Scientist: The target is a cupin domain-containing protein from a Saprospiraceae bacterium: MNVIIHEINEKLKTSDHPVARIFYKSGDSKILLIGFLKGMTLAQHKTHVPAMLVVLSGEVKYIQENKILVLHKYDSQDIPLEVKHEVFAEADSLCMLIKC

The starting nanobody, numbered sequentially like the target, is: QVQLQESGGGLVQAGGSLRLSCAASERLTSSSLMGWFRQGPGKEREFAAAILWGGNSTYYADSVKGRFTISRDNDKNTVYLQMNSLKPDDTAVYYCAAVLKIREVEPREAEEYDYWGQGTQVTVSS

Backbone model:
Amino acid sequence: MNVIIHEINEKLKTSDHPVARIFYKSGDSKILLIGFLKGMTLAQHKTHVPAMLVVLSGEVKYIQENKILVLHKYDSQDIPLEVKHEVFAEADSLCMLIKC
Amino acid sequence: QVQLQESGGGLVQAGGSLRLSCAASERLTSSSLMGWFRQGPGKEREFAAAILWGGNSTYYADSVKGRFTISRDNDKNTVYLQMNSLKPDDTAVYYCAAVLKIREVEPREAEEYDYWGQGTQVTVSS
């Protein structure tokens, strides 16, 4: 198991919020891994750079002002600039957030 | 397959308040969406408010924002619309609507909703 994924899983045992860690960073680009237990919400947030959410395991709802969509394993969703969004875990989940 | 039962409509003077309720006959899940739409005399049906059954997201039409509050009671399988500072322009038949399981939805769009209640009349006198 990747060390970062292991750290996320251990922290989730005691966290009441999603756990995020930098998986890769180079220049202005970074990739985050975000772990969720079922029922956790990554609170509303704006992104100021182009971003993509990818579901690696589990199931999440991607929620924004005019769109709600359920993402399953290996689904991806572009995150528009300057749009508030929220992610709700329907099941224990691992997501990747790619920021360019 | 799901039945929606609205209640709480009536006649109220401008500036007054009403609370609408809508009970669903089947258990709603975190993947469910409940909404309120309204249709005034001679007008097309318009969005008022919506709430996700999972998470904390709510949606409001600009015309009701700040005056109406949508909420839910998971144990009673019921959504509420608290309507304050009512105006004559709020006079309409109010419809409860539901999406049992979201895959992809635009919560303000009536055509997204699969199930509809019979409606309850709200009349606001000046």
């Amino acid at each position: 198991m990747n060390v970062i994924i292991h750290e996320i899983n251990e922290k989730l045992k005691t966290s009441d919020h999603p756990v995020a860690r930098i998986f890769y960073k180079s220049g202005d680009s970074k990739i985050l891994l975000i772990g969720f237990l079922k029922g956790m919400t990554l609170a509303q947030h704006k992104t100021h750079v182009p971003a993509m959410l990818v579901v690696l395991s589990g199931e999440v709802k991607y929620i924004q002002e005019n769109k709600i969509l359920v993402l399953h394993k290996y689904d991806s969703q572009d995150i528009p600039l300057e749009v508030k969004h929220e992610v709700f875990a329907e099941a224990d989940s691992l997501c990747m957030l790619i920021k360019c | 397959q799901v039945q929606l039962q609205e209640s709480g409509g009536g006649l109220v003077q401008a500036g007054g308040s009403l609370r609408l309720s809508c009970a669903a006959s089947e258990r709603l899940t975190s993947s469910s969406l409940m909404g309120w739409f309204r249709q005034g005399p001679g007008k097309e049906r318009e969005f008022a408010a919506a709430i996700l059954w999972g998470g904390n997201s709510t949606y409001y039409a600009d015309s009701v924002k700040g005056r109406f509050t949508i909420s839910r009671d998971n144990d009673k399988n019921t959504v509420y619309l608290q309507m304050n500072s009512l105006k004559p322009d709020d006079t309409a038949v109010y419809y409860c609507a539901a999406v049992l399981k979201i895959r992809e939805v635009e919560p303000r769009e009536a055509e997204e909703y699969d199930y509809w209640g019979q409606g309850t009349q709200v009349t606001v006198s000046s």

Colleague: Every structure and outcome here comes from prediction, with no binding measurements behind it.

Scientist: What does Y59R/I102E do to the starting design?

Colleague: The binder's Y59, in CDR2, hydrogen-bonds to the backbone of target Q64 and rests against E65 and I68. In CDR3, I102 lies against target I68 and V70. The pair is predicted to be severely damaging, leaving no reliable bound structure. Placing charges against a hydrophobic patch is probably costly, though neither mutation can be blamed individually.

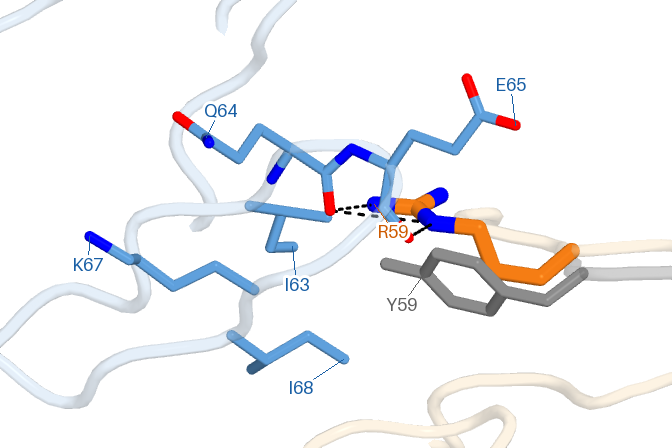
Y59R near target Q64, E65 and I68, with the old side chain gray, the new one orange and target residues blue. These views use one predicted model apiece and draw its polar contacts as dashes; a bond that most other predictions lack is treated as absent in the text.

Scientist: What about E106N, in CDR3?

Colleague: E106 only grazes target N66. This design ranks higher and becomes the baseline. N106 settles against N66, although binder R108 loses its hydrogen bond to the backbone of target E65. A shorter, neutral side chain may sit more comfortably beside this acidic loop.

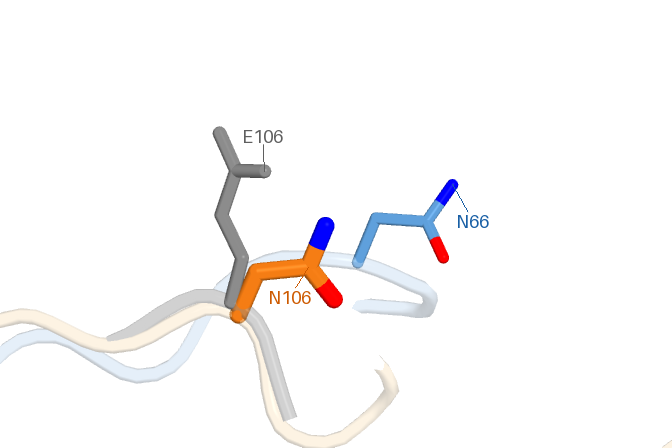
E106N beside target N66.

Scientist: With N106 in place, how does G54R fare?

Colleague: G54, in CDR2, makes only slight contact with target K61 and F88. The mutation is expected to hurt. Arginine adds no real contact, and binder S31 loses its hydrogen bond to target E90. The loop may need glycine's flexibility, or a positive charge may be unwelcome near K61.

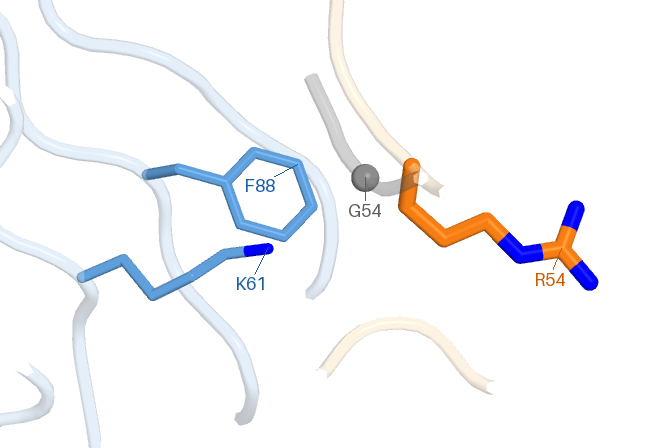
G54R near target K61 and F88.

Scientist: And L52F, in the same loop?

Colleague: L52 leans on target I63 and I68. Phenylalanine is computed to be unfavorable. It reaches K61 and F88 as well, and binder S31 gains a hydrogen bond to K61. But binder S30 loses its backbone bond to K61, while I102 comes off target V70 and P107 off I68. The ring seems to make its extra contacts by displacing other parts of the binder.

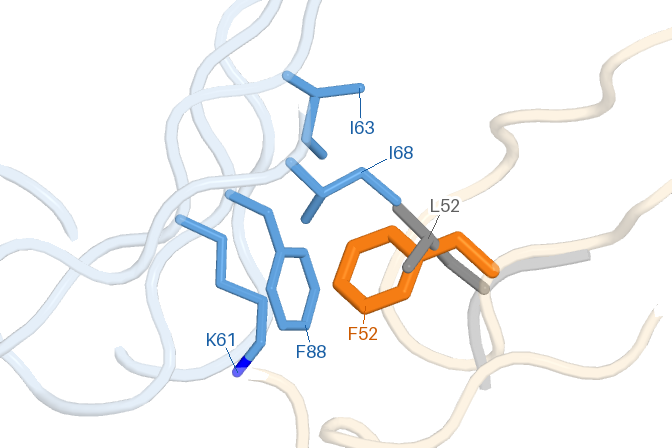
L52F among target K61, I63, I68 and F88.

Scientist: What happens with S31N/E111K?

Colleague: S31, in CDR1, hydrogen-bonds to target E90, and E111, in CDR3, has no lasting contact with the target. Together the mutations are predicted to be advantageous, so both join N106 in the baseline. N31 hydrogen-bonds to target E59 and rests against E90, while K111 still makes no stable contact. Asparagine's longer reach could matter, as could a more positive binder facing several glutamates, but the two effects can't be separated.

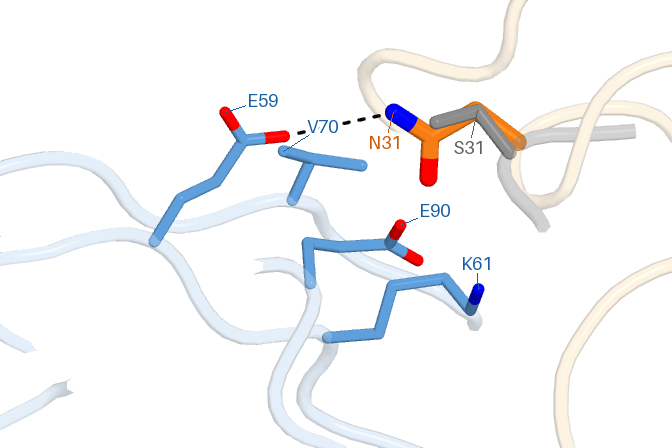
S31N near target E59, K61, V70 and E90.

Scientist: How about G55F?

Colleague: G55, in CDR2, just brushes target F88. The design ranks lower than the baseline. The new ring does lie against F88, and binder N31 gains a hydrogen bond to target K61, but binder S57 loses its bond to target E86. Replacing glycine probably reshapes the turn at a cost the aromatic contact doesn't repay.

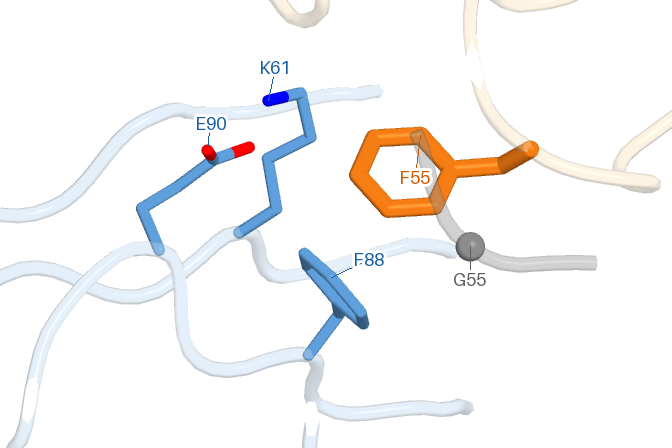
G55F near target K61, F88 and E90.

Scientist: What does L52R do?

Colleague: In this baseline, L52 sits against target K61, I63 and I68. Arginine is expected to hurt badly, and no trustworthy complex emerges. It would bring a long, positive side chain between isoleucines and a lysine, so crowding, charge burial and repulsion are all plausible causes.

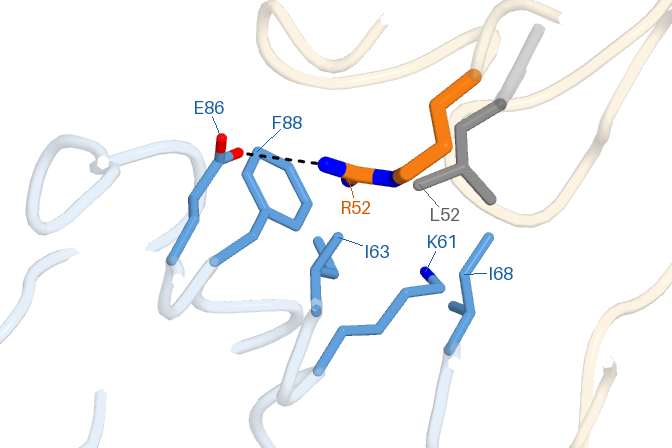
L52R with target K61, I63, I68, E86 and F88.

Scientist: And V105Y, in CDR3?

Colleague: V105 pairs backbone to backbone with target I68 and also touches its side chain. Tyrosine is computed to be highly unfavorable, and the binder's placement becomes uncertain. Valine is compact and suits an extended strand, whereas the large ring may not fit while the backbones stay paired.

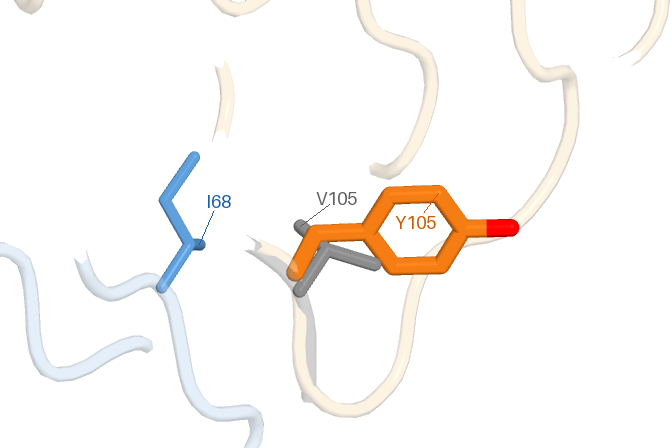
V105Y beside target I68.

Scientist: What about M34I, in CDR1?

Colleague: M34 has no persistent contact with the target. The mutation is predicted to be tolerated, ranking about level, and the baseline keeps methionine. I34 also stays off the target, although binder N31 picks up a hydrogen bond to K61. A hydrophobic swap away from the interface apparently matters little.

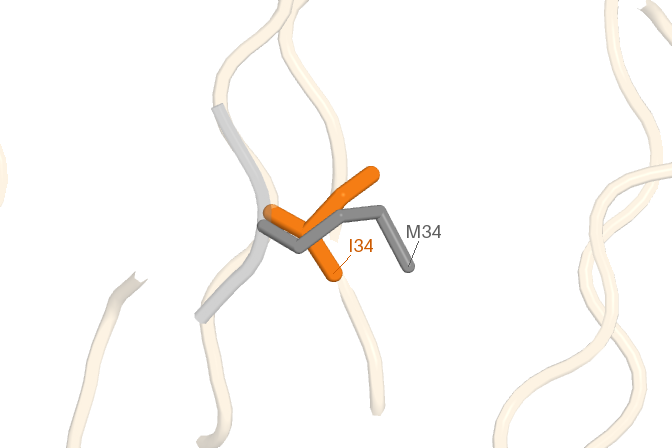
M34I, with no target residue close enough to be drawn.

Scientist: Suppose the design carries L52F/S57P, both in CDR2.

Colleague: L52 contacts target K61, I63 and I68, and S57 hydrogen-bonds to target E86. This design ranks far lower. F52 keeps K61 and I68, while P57 lies on I63 and I68 and no longer bonds to E86. Binder N31 reaches target V70, but P107 leaves target N66 and R108 loses its salt bridge with E65. L52F alone hurt less, on an earlier baseline, which suggests that proline adds to the damage, perhaps by removing serine's hydrogen-bonding groups.

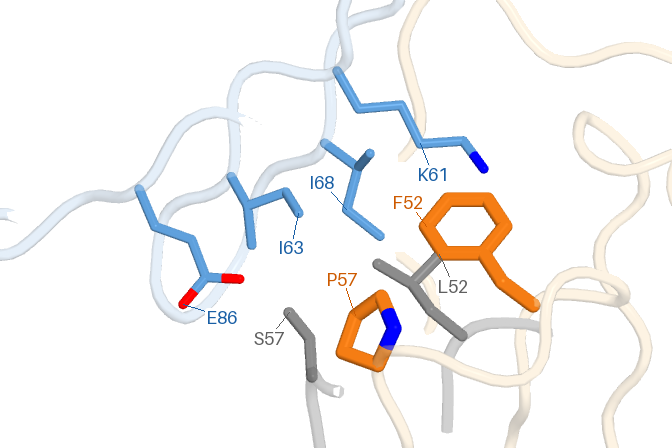
L52F/S57P near target K61, I63, I68 and E86.

Scientist: How does S30E fare, in CDR1?

Colleague: S30 hydrogen-bonds to target E90 and, through its backbone, to K61. Glutamate is predicted to be damaging. The backbone bond survives, but the bond to E90 gives way to two negative charges close together. Repulsion is the likely explanation.

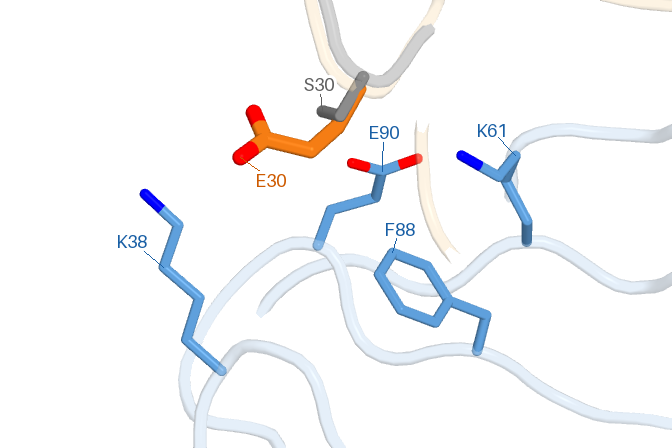
S30E near target K61, F88 and E90.

Scientist: What about P107I, in CDR3?

Colleague: P107 nestles against target N66 and I68. The mutation is expected to hurt. Isoleucine keeps those contacts and adds a backbone hydrogen bond with N66. Binder N31 also bonds to target K61, and E104 forms a salt bridge with K67. However, binder L52 slips off target I63, Y59 off E65 and N106 off N66. Proline's rigidity may hold the loop in a shape that suits the surrounding interface.

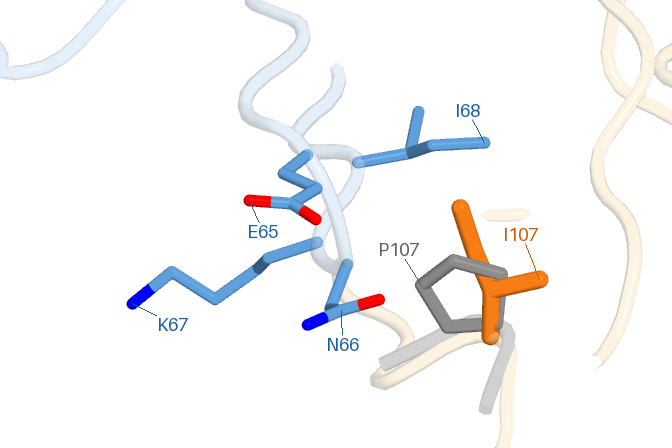
P107I beside target E65, N66, K67 and I68.

Scientist: And R103V, also in CDR3?

Colleague: R103 forms a backbone-to-backbone hydrogen bond with target V70. Valine is computed to be roughly neutral, so the baseline retains arginine. V103 makes the same bond. This position appears to work through its main chain, which would explain why such different side chains serve equally well.

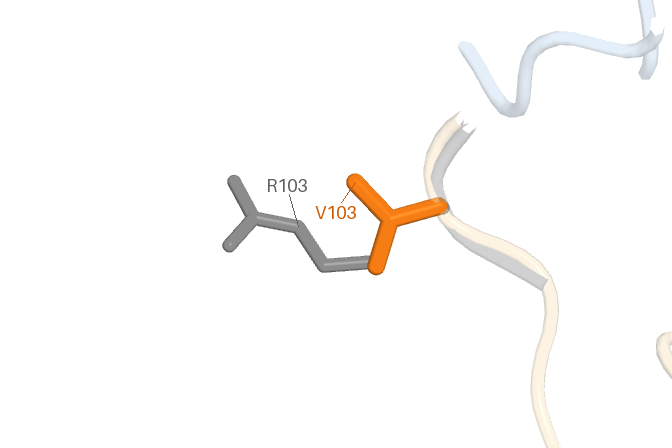
R103V, with no target residue near enough to be drawn.

Scientist: What does P107D do?

Colleague: The proline, again, rests on target N66 and I68. Aspartate ranks lower. It keeps only the I68 contact, binder Y59 shifts from target E65 toward I63, and R108 loses its salt bridge with E65. A negative charge near E65 may contribute, but since isoleucine also hurts, losing proline's shape could be the shared cause.

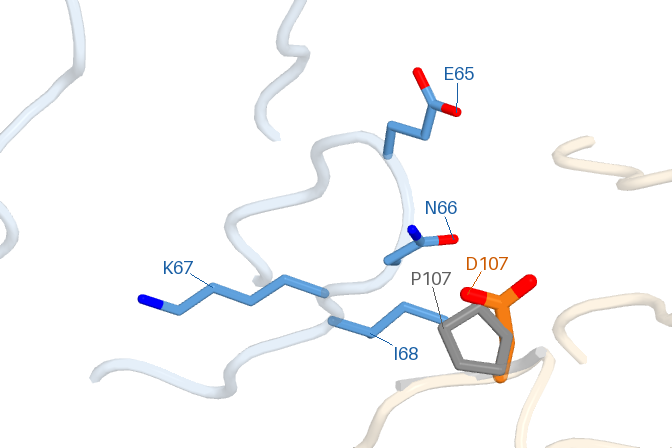
P107D beside target E65, N66, K67 and I68.

Scientist: How about L52P?

Colleague: The baseline's leucine still lies against target K61, I63 and I68. Proline is computed to be favorable, and this design becomes the baseline. P52 itself only skims K61 and I68. Yet binder N56 and S57 gain backbone hydrogen bonds to target E86, and S30 settles onto F88, although N31 loses its bond to E59. A small, rigid residue may let CDR2 approach E86 more closely, which fits the poorer results with bulky phenylalanine and arginine.

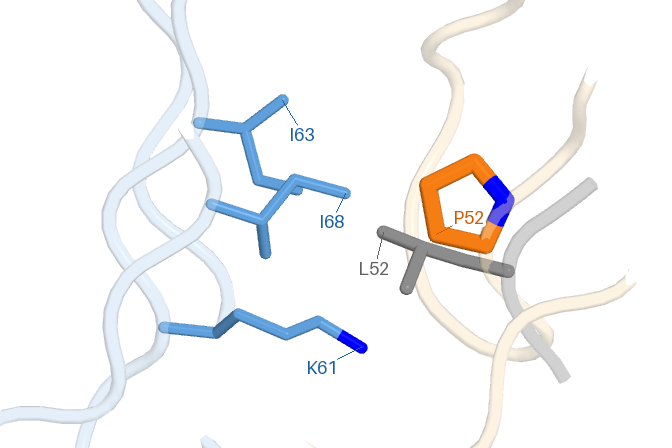
L52P near target K61, I63 and I68.

Scientist: With P52 in place, what happens with L33I?

Colleague: L33, in CDR1, sits against target I68. The mutation is predicted to be damaging, so leucine stays. I33 makes only marginal contact with I68, and binder P107 comes away from target N66. The side chains are the same size, but isoleucine branches nearer the backbone and probably reaches I68 less well.

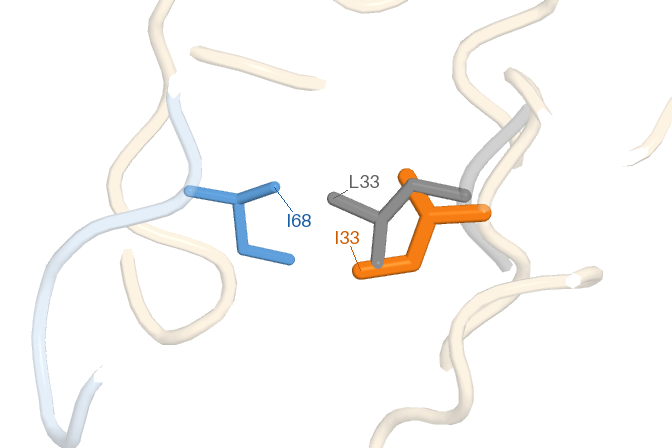
L33I beside target I68.

Scientist: Which design is best overall?

Colleague: The one carrying S31N/L52P/E106N/E111K. It ranks far higher than the start, and its interface is predicted with confidence. Its sequence is: QVQLQESGGGLVQAGGSLRLSCAASERLTSNSLMGWFRQGPGKEREFAAAIPWGGNSTYYADSVKGRFTISRDNDKNTVYLQMNSLKPDDTAVYYCAAVLKIREVNPREAKEYDYWGQGTQVTVSS

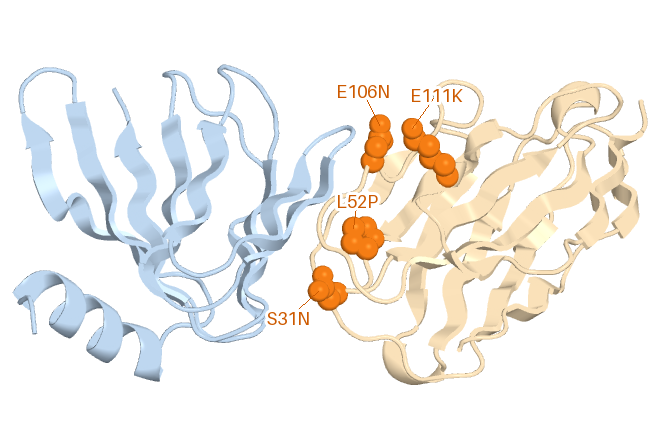
The final complex, with the target pale blue, the binder pale orange and side chains that differ from the start shown as orange spheres.

Scientist: So what does this target want from a binder?

Colleague: The predictions favor a CDR3 that pairs with the target's strand at I68 and V70, using the backbones of binder V105 and R103. Position 103 accepts valine too, but 105 does much better with valine than with tyrosine. Target I68 is the hub of a hydrophobic patch covered by binder L33, Y59, I102, V105 and P107, and exact shape appears to count there. At the target's E65 and N66 loop, the predictions favor neutral N106, rigid P107 and positive R108.

In CDR2, they favor a compact proline at 52, glycines at 54 and 55, and a serine at 57 that, along with the backbone of N56, hydrogen-bonds to target E86. In CDR1, small, neutral, polar side chains at 30 and 31 suit the area around target E90, though N31 is only assessed together with K111.

They disfavor bulk at 52, 54, 55 and 105, charges against the hydrophobic patch, and acidic residues near target E65 or E90. Extra contacts at a mutated position are no guarantee of a higher rank, since several designs gain them while losing others elsewhere.